A binder for ComGF, a competence protein of Bacillus subtilis, faced a chemically mixed surface. The site consisted largely of strands, bordered by loops and helical residues, where nonpolar side chains lay among lysines and carboxylates. The problem was to cover the nonpolar groups without stripping water from charges that would find no partner.

The target sequence was: MLISGSLAAIIHLFLSRQQEHDGFTQQEWMISIEQMMNECKESQAVKTAEHGSVLICTNLSGQDIRFDIYHSMIRKRVDGKGHVPILDHITAMKADIENGVVLLKIESEDQKVYQTAFPVYSYLGGG

The starting nanobody was: QLQLVESGGGLVQPGGSLRLSCEASGFTVSNYDIAWYRQAPGKQRELVAFISNGGGTNYADSVKGRFTISRDNAKNTVYLQMNSLRPEDTAIYYCAKFVFSDDWSVRTYWGKGTPVTVSS

Predicted starting complex, target first:
Amino acid sequence: MLISGSLAAIIHLFLSRQQEHDGFTQQEWMISIEQMMNECKESQAVKTAEHGSVLICTNLSGQDIRFDIYHSMIRKRVDGKGHVPILDHITAMKADIENGVVLLKIESEDQKVYQTAFPVYSYLGGG
Amino acid sequence: QLQLVESGGGLVQPGGSLRLSCEASGFTVSNYDIAWYRQAPGKQRELVAFISNGGGTNYADSVKGRFTISRDNAKNTVYLQMNSLRPEDTAIYYCAKFVFSDDWSVRTYWGKGTPVTVSS
């Protein structure tokens, strides 16, 4: 669908204002969780490290996809290499694994706490 | 105080349908991620369906296309609609709530379970 230039500008300005917070927006949160979930839910294994501040998902190719905090962001690395920003404005991340579900808690720089869970079906497919 | 109560289980023929309900009391269900698990005799409890507090859903491969998890916030209830039931779906079905506690320990809160038997 094509939106006229003036209407598109109004919509863009509104969305830009929603994104000018000190922390991250709800949309950024949801996109970031989708990315993490897509890496992990069909992985062959998942584990935590560093008392839950690191989440590691081993994909079907055998690569370790690592999510940790780096300079106030959650970053992704593959087999210890690379630097892919996932979500900015983070002060803490804690992951745990319970009965085939990853539980994730995130604290933003604006002191808000976000929690989510997503399944890892490789634990459940064989069990 | 805080409770999850499953209902809707029963005896059904292969190919039939059941709708399970998980009614929450003492907390608002939409603030939590909720899952349905099942446990067949002699087997470990397995995740069947999951609904996030944001409304996203996921299913085990064995039930995709047949089961649907949903939430009614006005009734503070999560449902599992089970269609095209098979004998291998026979199990006790449990709903569960997941939280990080104040001390960062993970807690899973389980309902009592509702039995489902699929047989002719």
């Amino acid at each position: 669908m094509l939106i006229s230039g003036s209407l598109a500008a109004i919509i863009h300005l509104f969305l830009s204002r929603q994104q000018e917070h000190d922390g991250f927006t709800q949309q950024e949160w949801m996109i970031s969780i989708e990315q993490m979930m897509n890496e992990c839910k069909e992985s062959q294994a998942v584990k935590t490290a560093e008392h839950g501040s690191v989440l590691i998902c081993t994909n079907l190719s055998g690569q370790d996809i690592r999510f940790d905090i780096y300079h106030s962001m959650i970053r992704k690395r593959v087999d210890g290499k690379g630097h892919v920003p996932i979500l900015d404005h983070i002060t803490a991340m804690k992951a745990d694994i319970e009965n085939g579900v990853v539980l994730l808690k995130i604290e933003s720089e604006d002191q808000k706490v976000y929690q989510t869970a997503f399944p890892v079906y490789s634990y459940l497919g064989g069990g | 105080q805080l409770q999850l109560v499953e209902s809707g289980g029963g005896l059904v023929q292969p190919g039939g349908s059941l709708r399970l309900s998980c009614e929450a009391s003492g907390f608002t269900v939409s603030n939590y991620d909720i899952a349905w698990y099942r446990q067949a005799p002699g087997k470990q409890r397995e995740l069947v369906a999951f609904i996030s507090n944001g409304g996203g859903t996921n299913y085990a491969d064995s039930v995709k296309g047949r089961f649907t998890i949903s939430r009614d916030n006005a009734k503070n209830t999560v449902y599992l609609q089970m269609n095209s039931l098979r004998p291998e779906d026979t199990a006790i079905y449990y709903c569960a709530k997941f939280v990080f506690s104040d001390d960062w320990s993970v807690r899973t809160y389980w309902g009592k379970g509702t039995p489902v038997t699929v047989s002719s």

All structures and binding outcomes described here were computed, not measured in a laboratory. Residues are numbered sequentially along each chain, without an antibody numbering scheme. In each round, a script applied one or more swaps to the binder, always working from the best design so far.

## Round 1: Phe98

Following the swap of phenylalanine 98 to methionine, the complex showed impaired predicted binding. Phe98, in the third binding loop (CDR3), had rested against target Val101 and Leu103, whereas the methionine variant could not be placed reliably. A flexible chain may have covered this nonpolar patch less well than a flat ring. Phe98 stayed.

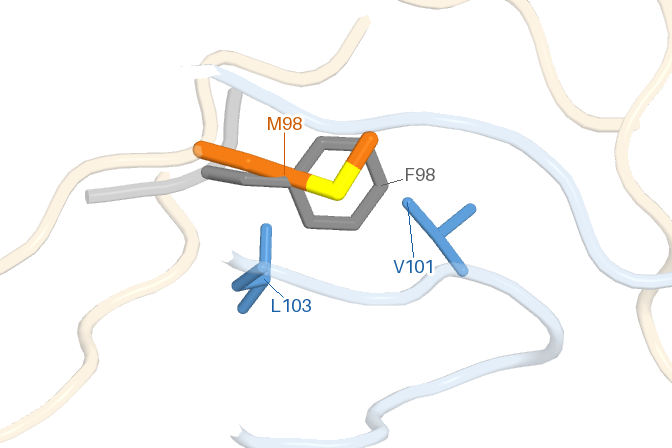
Phenylalanine 98 (gray, old) to methionine (orange, new), with target Val101 and Leu103 (blue). Only one of the repeated predictions is pictured each time, with dashes for its possible hydrogen bonds; the discussion ignores those that don't recur across predictions.

## Round 2: Asn58

With asparagine 58 changed to arginine, modelled binding worsened. In CDR2, Asn58 had lain against target Pro119 and Tyr121, hydrogen-bonding to the latter through its own backbone. A long cationic chain perhaps suited those rings poorly, although the variant gave no dependable pose to confirm this. The swap was discarded.

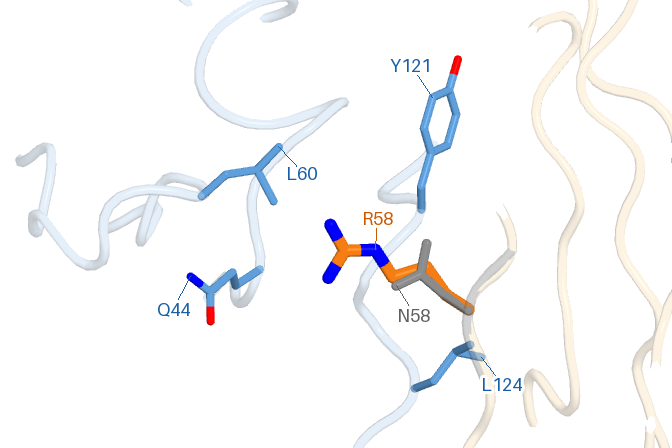
Asparagine 58 to arginine, with the old binder laid onto the new pose and target Gln44, Leu60, Tyr121 and Leu124 drawn.

## Round 3: Phe100 and Trp104

Swapping phenylalanine 100 to leucine and tryptophan 104 to glutamine was predicted to be detrimental to binding. In CDR3, Phe100 had covered target Leu103, Leu104 and Lys105, while Trp104 had met target Lys94 and Lys105. The variant's placement was uncertain. Lost aromatic surface was a plausible cause, but neither swap could be blamed alone, and both were dropped.

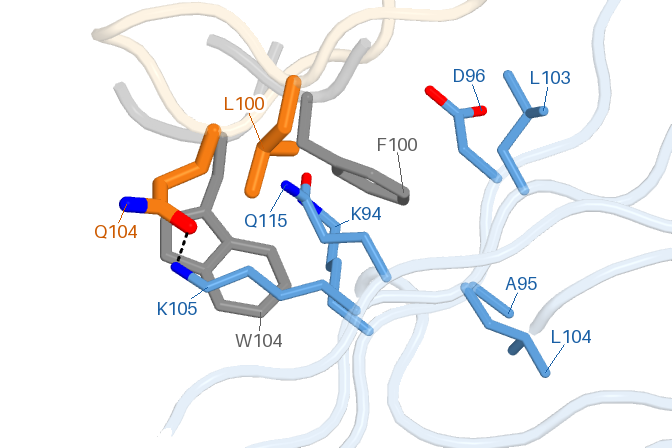
Phenylalanine 100 to leucine and tryptophan 104 to glutamine, with target residues including Lys94, Leu103, Leu104 and Lys105.

## Round 4: Asn58, Val99 and Val106

When asparagine 58 was swapped to tyrosine, valine 99 to serine and valine 106 to proline, predicted binding went up sharply. Tyr58 still lay against target Pro119 and Tyr121, although the backbone hydrogen bonds from binder positions 58 and 59 to Tyr121 disappeared. In CDR3, Ser99 grazed target Leu103 and Gln115, where valine had made no lasting contact. Pro106 kept valine's contact with target Asp96 but lost Glu98 and Leu103.

Elsewhere, binder Phe50, Ala60 and Phe98 reached target Val101, Leu124 and Ala117, respectively. The tyrosine may have offered the target's rings a broader face, and proline may have stiffened the loop, but their contributions could not be separated. All three swaps were carried forward.

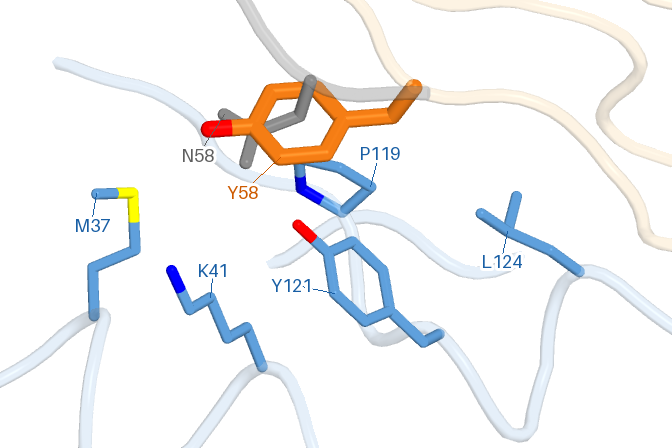
Asparagine 58 to tyrosine, with target Met37, Lys41, Pro119, Tyr121 and Leu124.

## Round 5: Ser105

Modelling suggested that, upon swapping serine 105 to asparagine, the binder gained affinity. Both residues, in CDR3, merely brushed target Lys94, while the binder's framework Asp61 newly touched target Gly125. The local contacts did not explain the gain. Asn105 joined the best design so far.

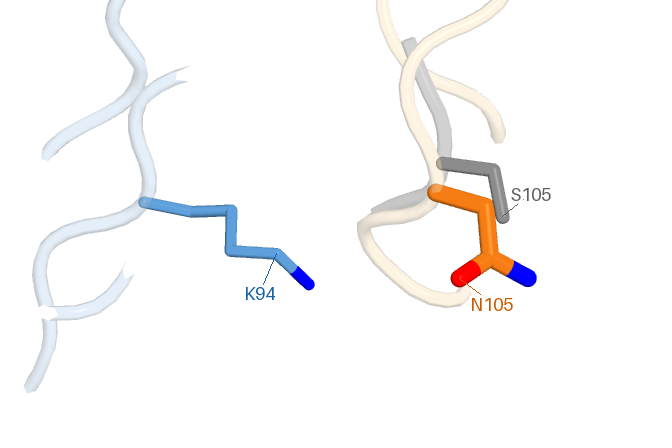
Serine 105 to asparagine, with target Lys94.

## Round 6: Asp33 and Ser101

Changing aspartate 33 to alanine and serine 101 to aspartate left computed binding about the same. Asp33, in CDR1, had packed against target Ala117 and hydrogen-bonded to its backbone, whereas alanine scarcely reached it. In CDR3, Asp101 formed a hydrogen bond from its backbone to target Lys105, which serine had only grazed. Gains and losses, here and elsewhere, may have cancelled. Neither swap was kept.

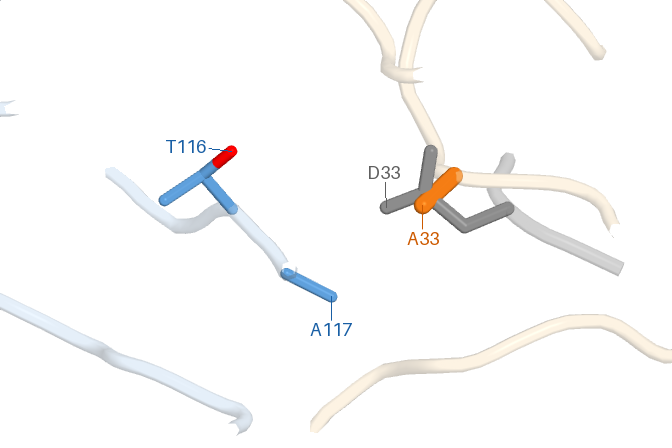
Aspartate 33 to alanine, with target Thr116 and Ala117.

## Round 7: Arg107

After the swap of arginine 107 to lysine, the complex showed essentially unchanged predicted binding. Neither residue engaged the target steadily from this CDR3 position, and the charge was conserved, which probably accounted for the tolerance. Arg107 remained.

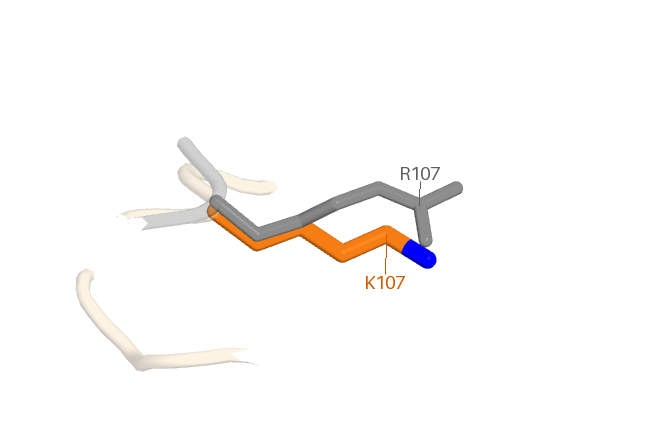
Arginine 107 to lysine, with no target residue close enough to draw.

## Round 8: Asn105

With asparagine 105 swapped to aspartate, modelled binding held. Asparagine's faint contact with target Lys94 disappeared, and the new carboxylate formed no stable salt bridge in its place. A nearby opposite charge was apparently not enough to help, and Asn105 was retained.

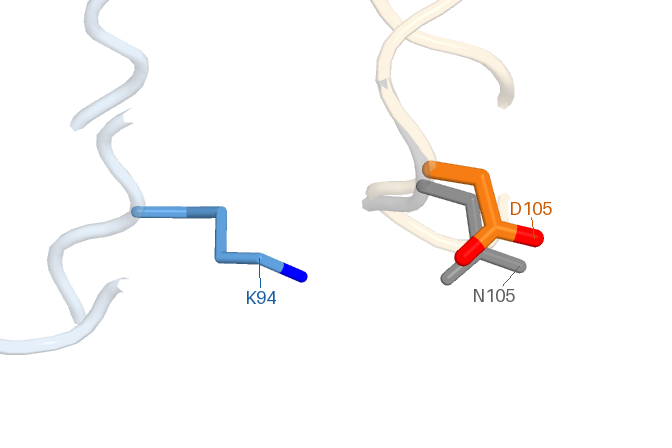
Asparagine 105 to aspartate, with target Lys94.

## Round 9: Thr108

Swapping threonine 108 to histidine was predicted to be severely detrimental relative to the best design so far. Thr108, in CDR3, had sat against target Glu98. Histidine also reached target Leu103, and the binder shifted. Binder Asp33 moved its packing and hydrogen bond from target Ala117 to Thr116, while binder Tyr37 lost its bond to the backbone of target Asn99. The larger ring seemed to gain its contact by displacing the rest of the interface, and it was rejected.

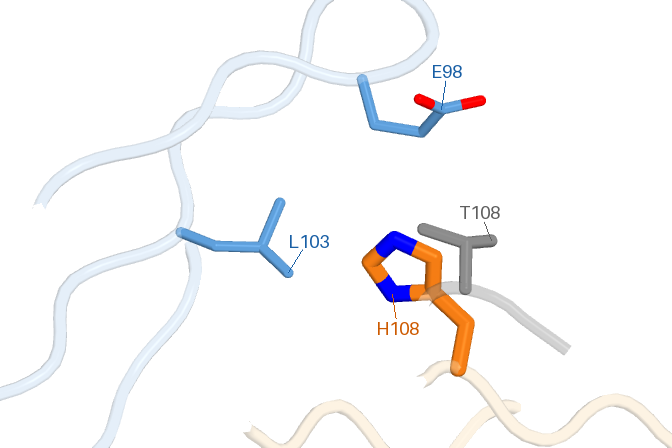
Threonine 108 to histidine, with target Glu98 and Leu103.

## Round 10: Phe98

When phenylalanine 98 was changed to alanine, predicted binding went down. The ring had spanned target Glu98, Val101, Leu103 and Ala117, but the methyl group reached only Leu103. Together with the methionine result, this suggested that the patch needed a broad nonpolar face. Phe98 again stayed.

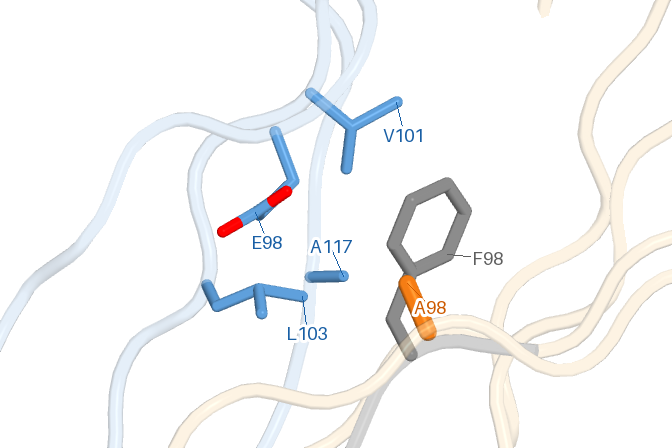
Phenylalanine 98 to alanine, with target Glu98, Val101, Leu103 and Ala117.

## Round 11: Asn31 and Ser101

Upon swapping asparagine 31 to serine and serine 101 to aspartate, the binder retained its modelled affinity. Position 31, in CDR1, made no persistent contact in either form. Asp101 again bonded through its backbone to target Lys105, while binder Asp61 again lost its hold on target Leu124 and Gly125, possibly an even exchange. The pair was not adopted.

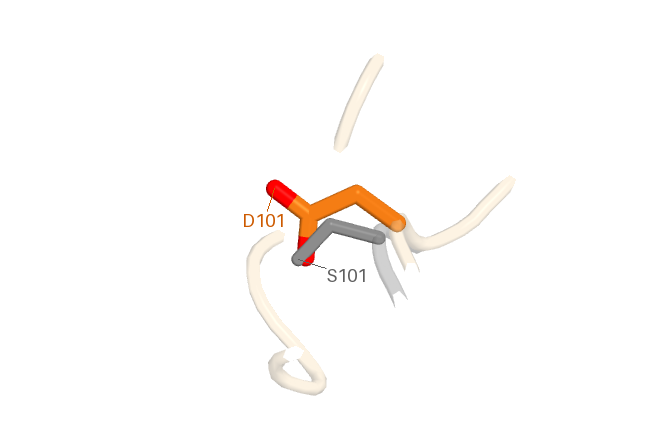
Serine 101 to aspartate, with no target residue near enough to draw.

## Round 12: Tyr32 and Asn53

Changing tyrosine 32 to aspartate and asparagine 53 to glycine slightly strengthened predicted binding. These positions, in CDR1 and CDR2, lacked stable target contacts before and after, but binder Tyr58 gained a hydrogen bond to target Lys41. The effect was presumably indirect, perhaps a small adjustment of the loops, and could not be assigned to either swap. Both were carried forward.

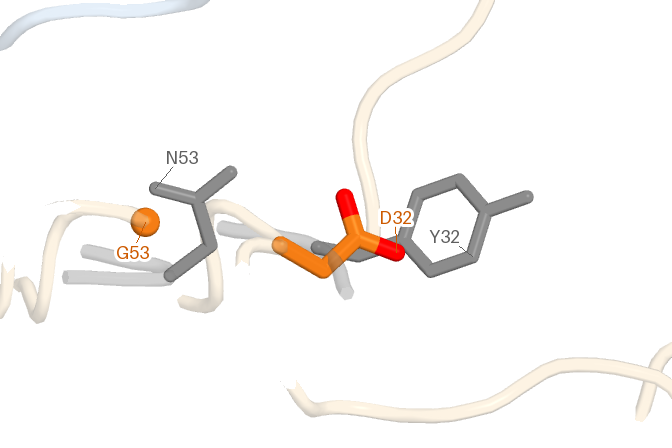
Tyrosine 32 to aspartate and asparagine 53 to glycine, with no target residue within drawing range.

## Round 13: Ser101

Following the swap of serine 101 to arginine, the complex showed much the same computed binding. Ser101 by now made the backbone hydrogen bond to target Lys105, and arginine preserved it. Contact through the main chain would explain why either charge was tolerated here. Serine was kept.

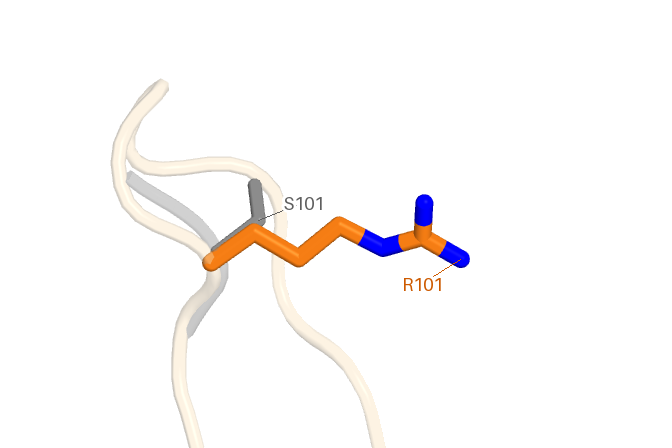
Serine 101 to arginine, with no target residue close enough to show.

## Round 14: Trp104

With tryptophan 104 changed to tyrosine, predicted binding worsened greatly. The indole had spread across target Ala92, Met93 and Lys94 on one strand and Lys105, Ile106 and Glu107 on another. Tyrosine kept only the hydrogen bond from its backbone to Lys94, and binder Tyr58 lost its bond to target Lys41. A single ring was apparently unable to bridge the strands, and Trp104 stayed.

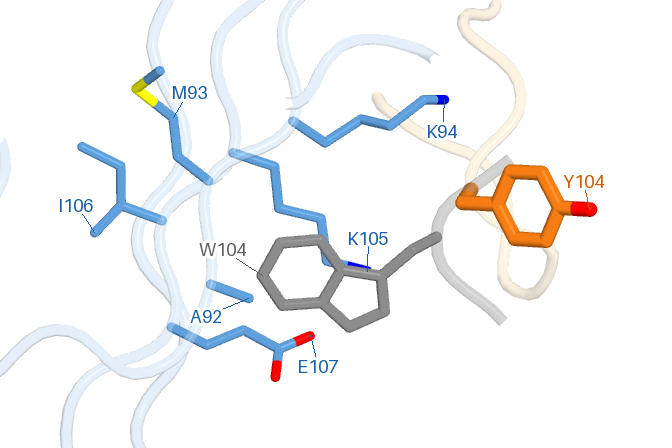
Tryptophan 104 to tyrosine, with target Ala92, Met93, Lys94, Lys105, Ile106 and Glu107.

## What the site favored

The best design overall emerged from round 12 and combined the swaps of rounds 4, 5 and 12. It was predicted to bind far better than the starting nanobody, although its interface was modelled with only moderate confidence.

Its sequence was: QLQLVESGGGLVQPGGSLRLSCEASGFTVSNDDIAWYRQAPGKQRELVAFISGGGGTYYADSVKGRFTISRDNAKNTVYLQMNSLRPEDTAIYYCAKFSFSDDWNPRTYWGKGTPVTVSS

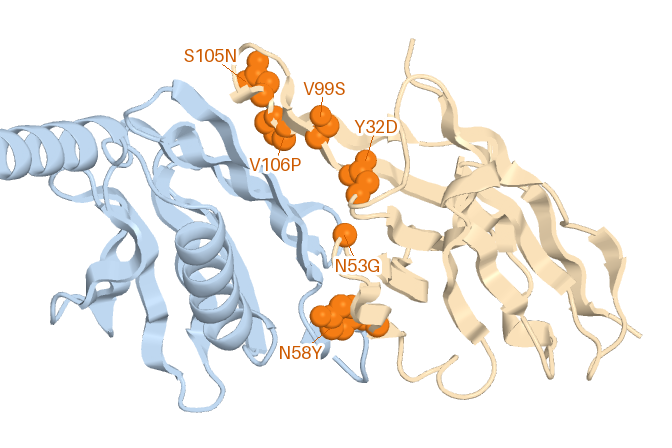
The final complex, with the target pale blue, the binder pale orange and the side chains that differ from the start as orange spheres.

The predictions favored broad aromatic side chains laid across the target's strands. The clearest cases were binder Phe98, over target Val101, Leu103 and Ala117, and binder Trp104, across the strands bearing target Lys94 and Lys105. Binder Phe100 beside target Leu103, binder Tyr58 against target Pro119 and Tyr121, and binder Pro106 at target Asp96 also appeared suitable, though each was tested only alongside other swaps. The binder's Leu47 and Phe50 extended the nonpolar cover, and its Asp33, Tyr37 and Asp61 hydrogen-bonded to the target backbone. Of these, only Asp33 was varied, and it seemed replaceable in a paired swap.

The models also preferred compact threonine at binder position 108 and asparagine over serine at 105, while added charge at 101 or 105 brought no evident benefit. They argued against methionine or alanine at 98, a smaller side chain at 104, arginine at 58 and a bulky ring at 108, where an extra contact came with a shift of the whole binder.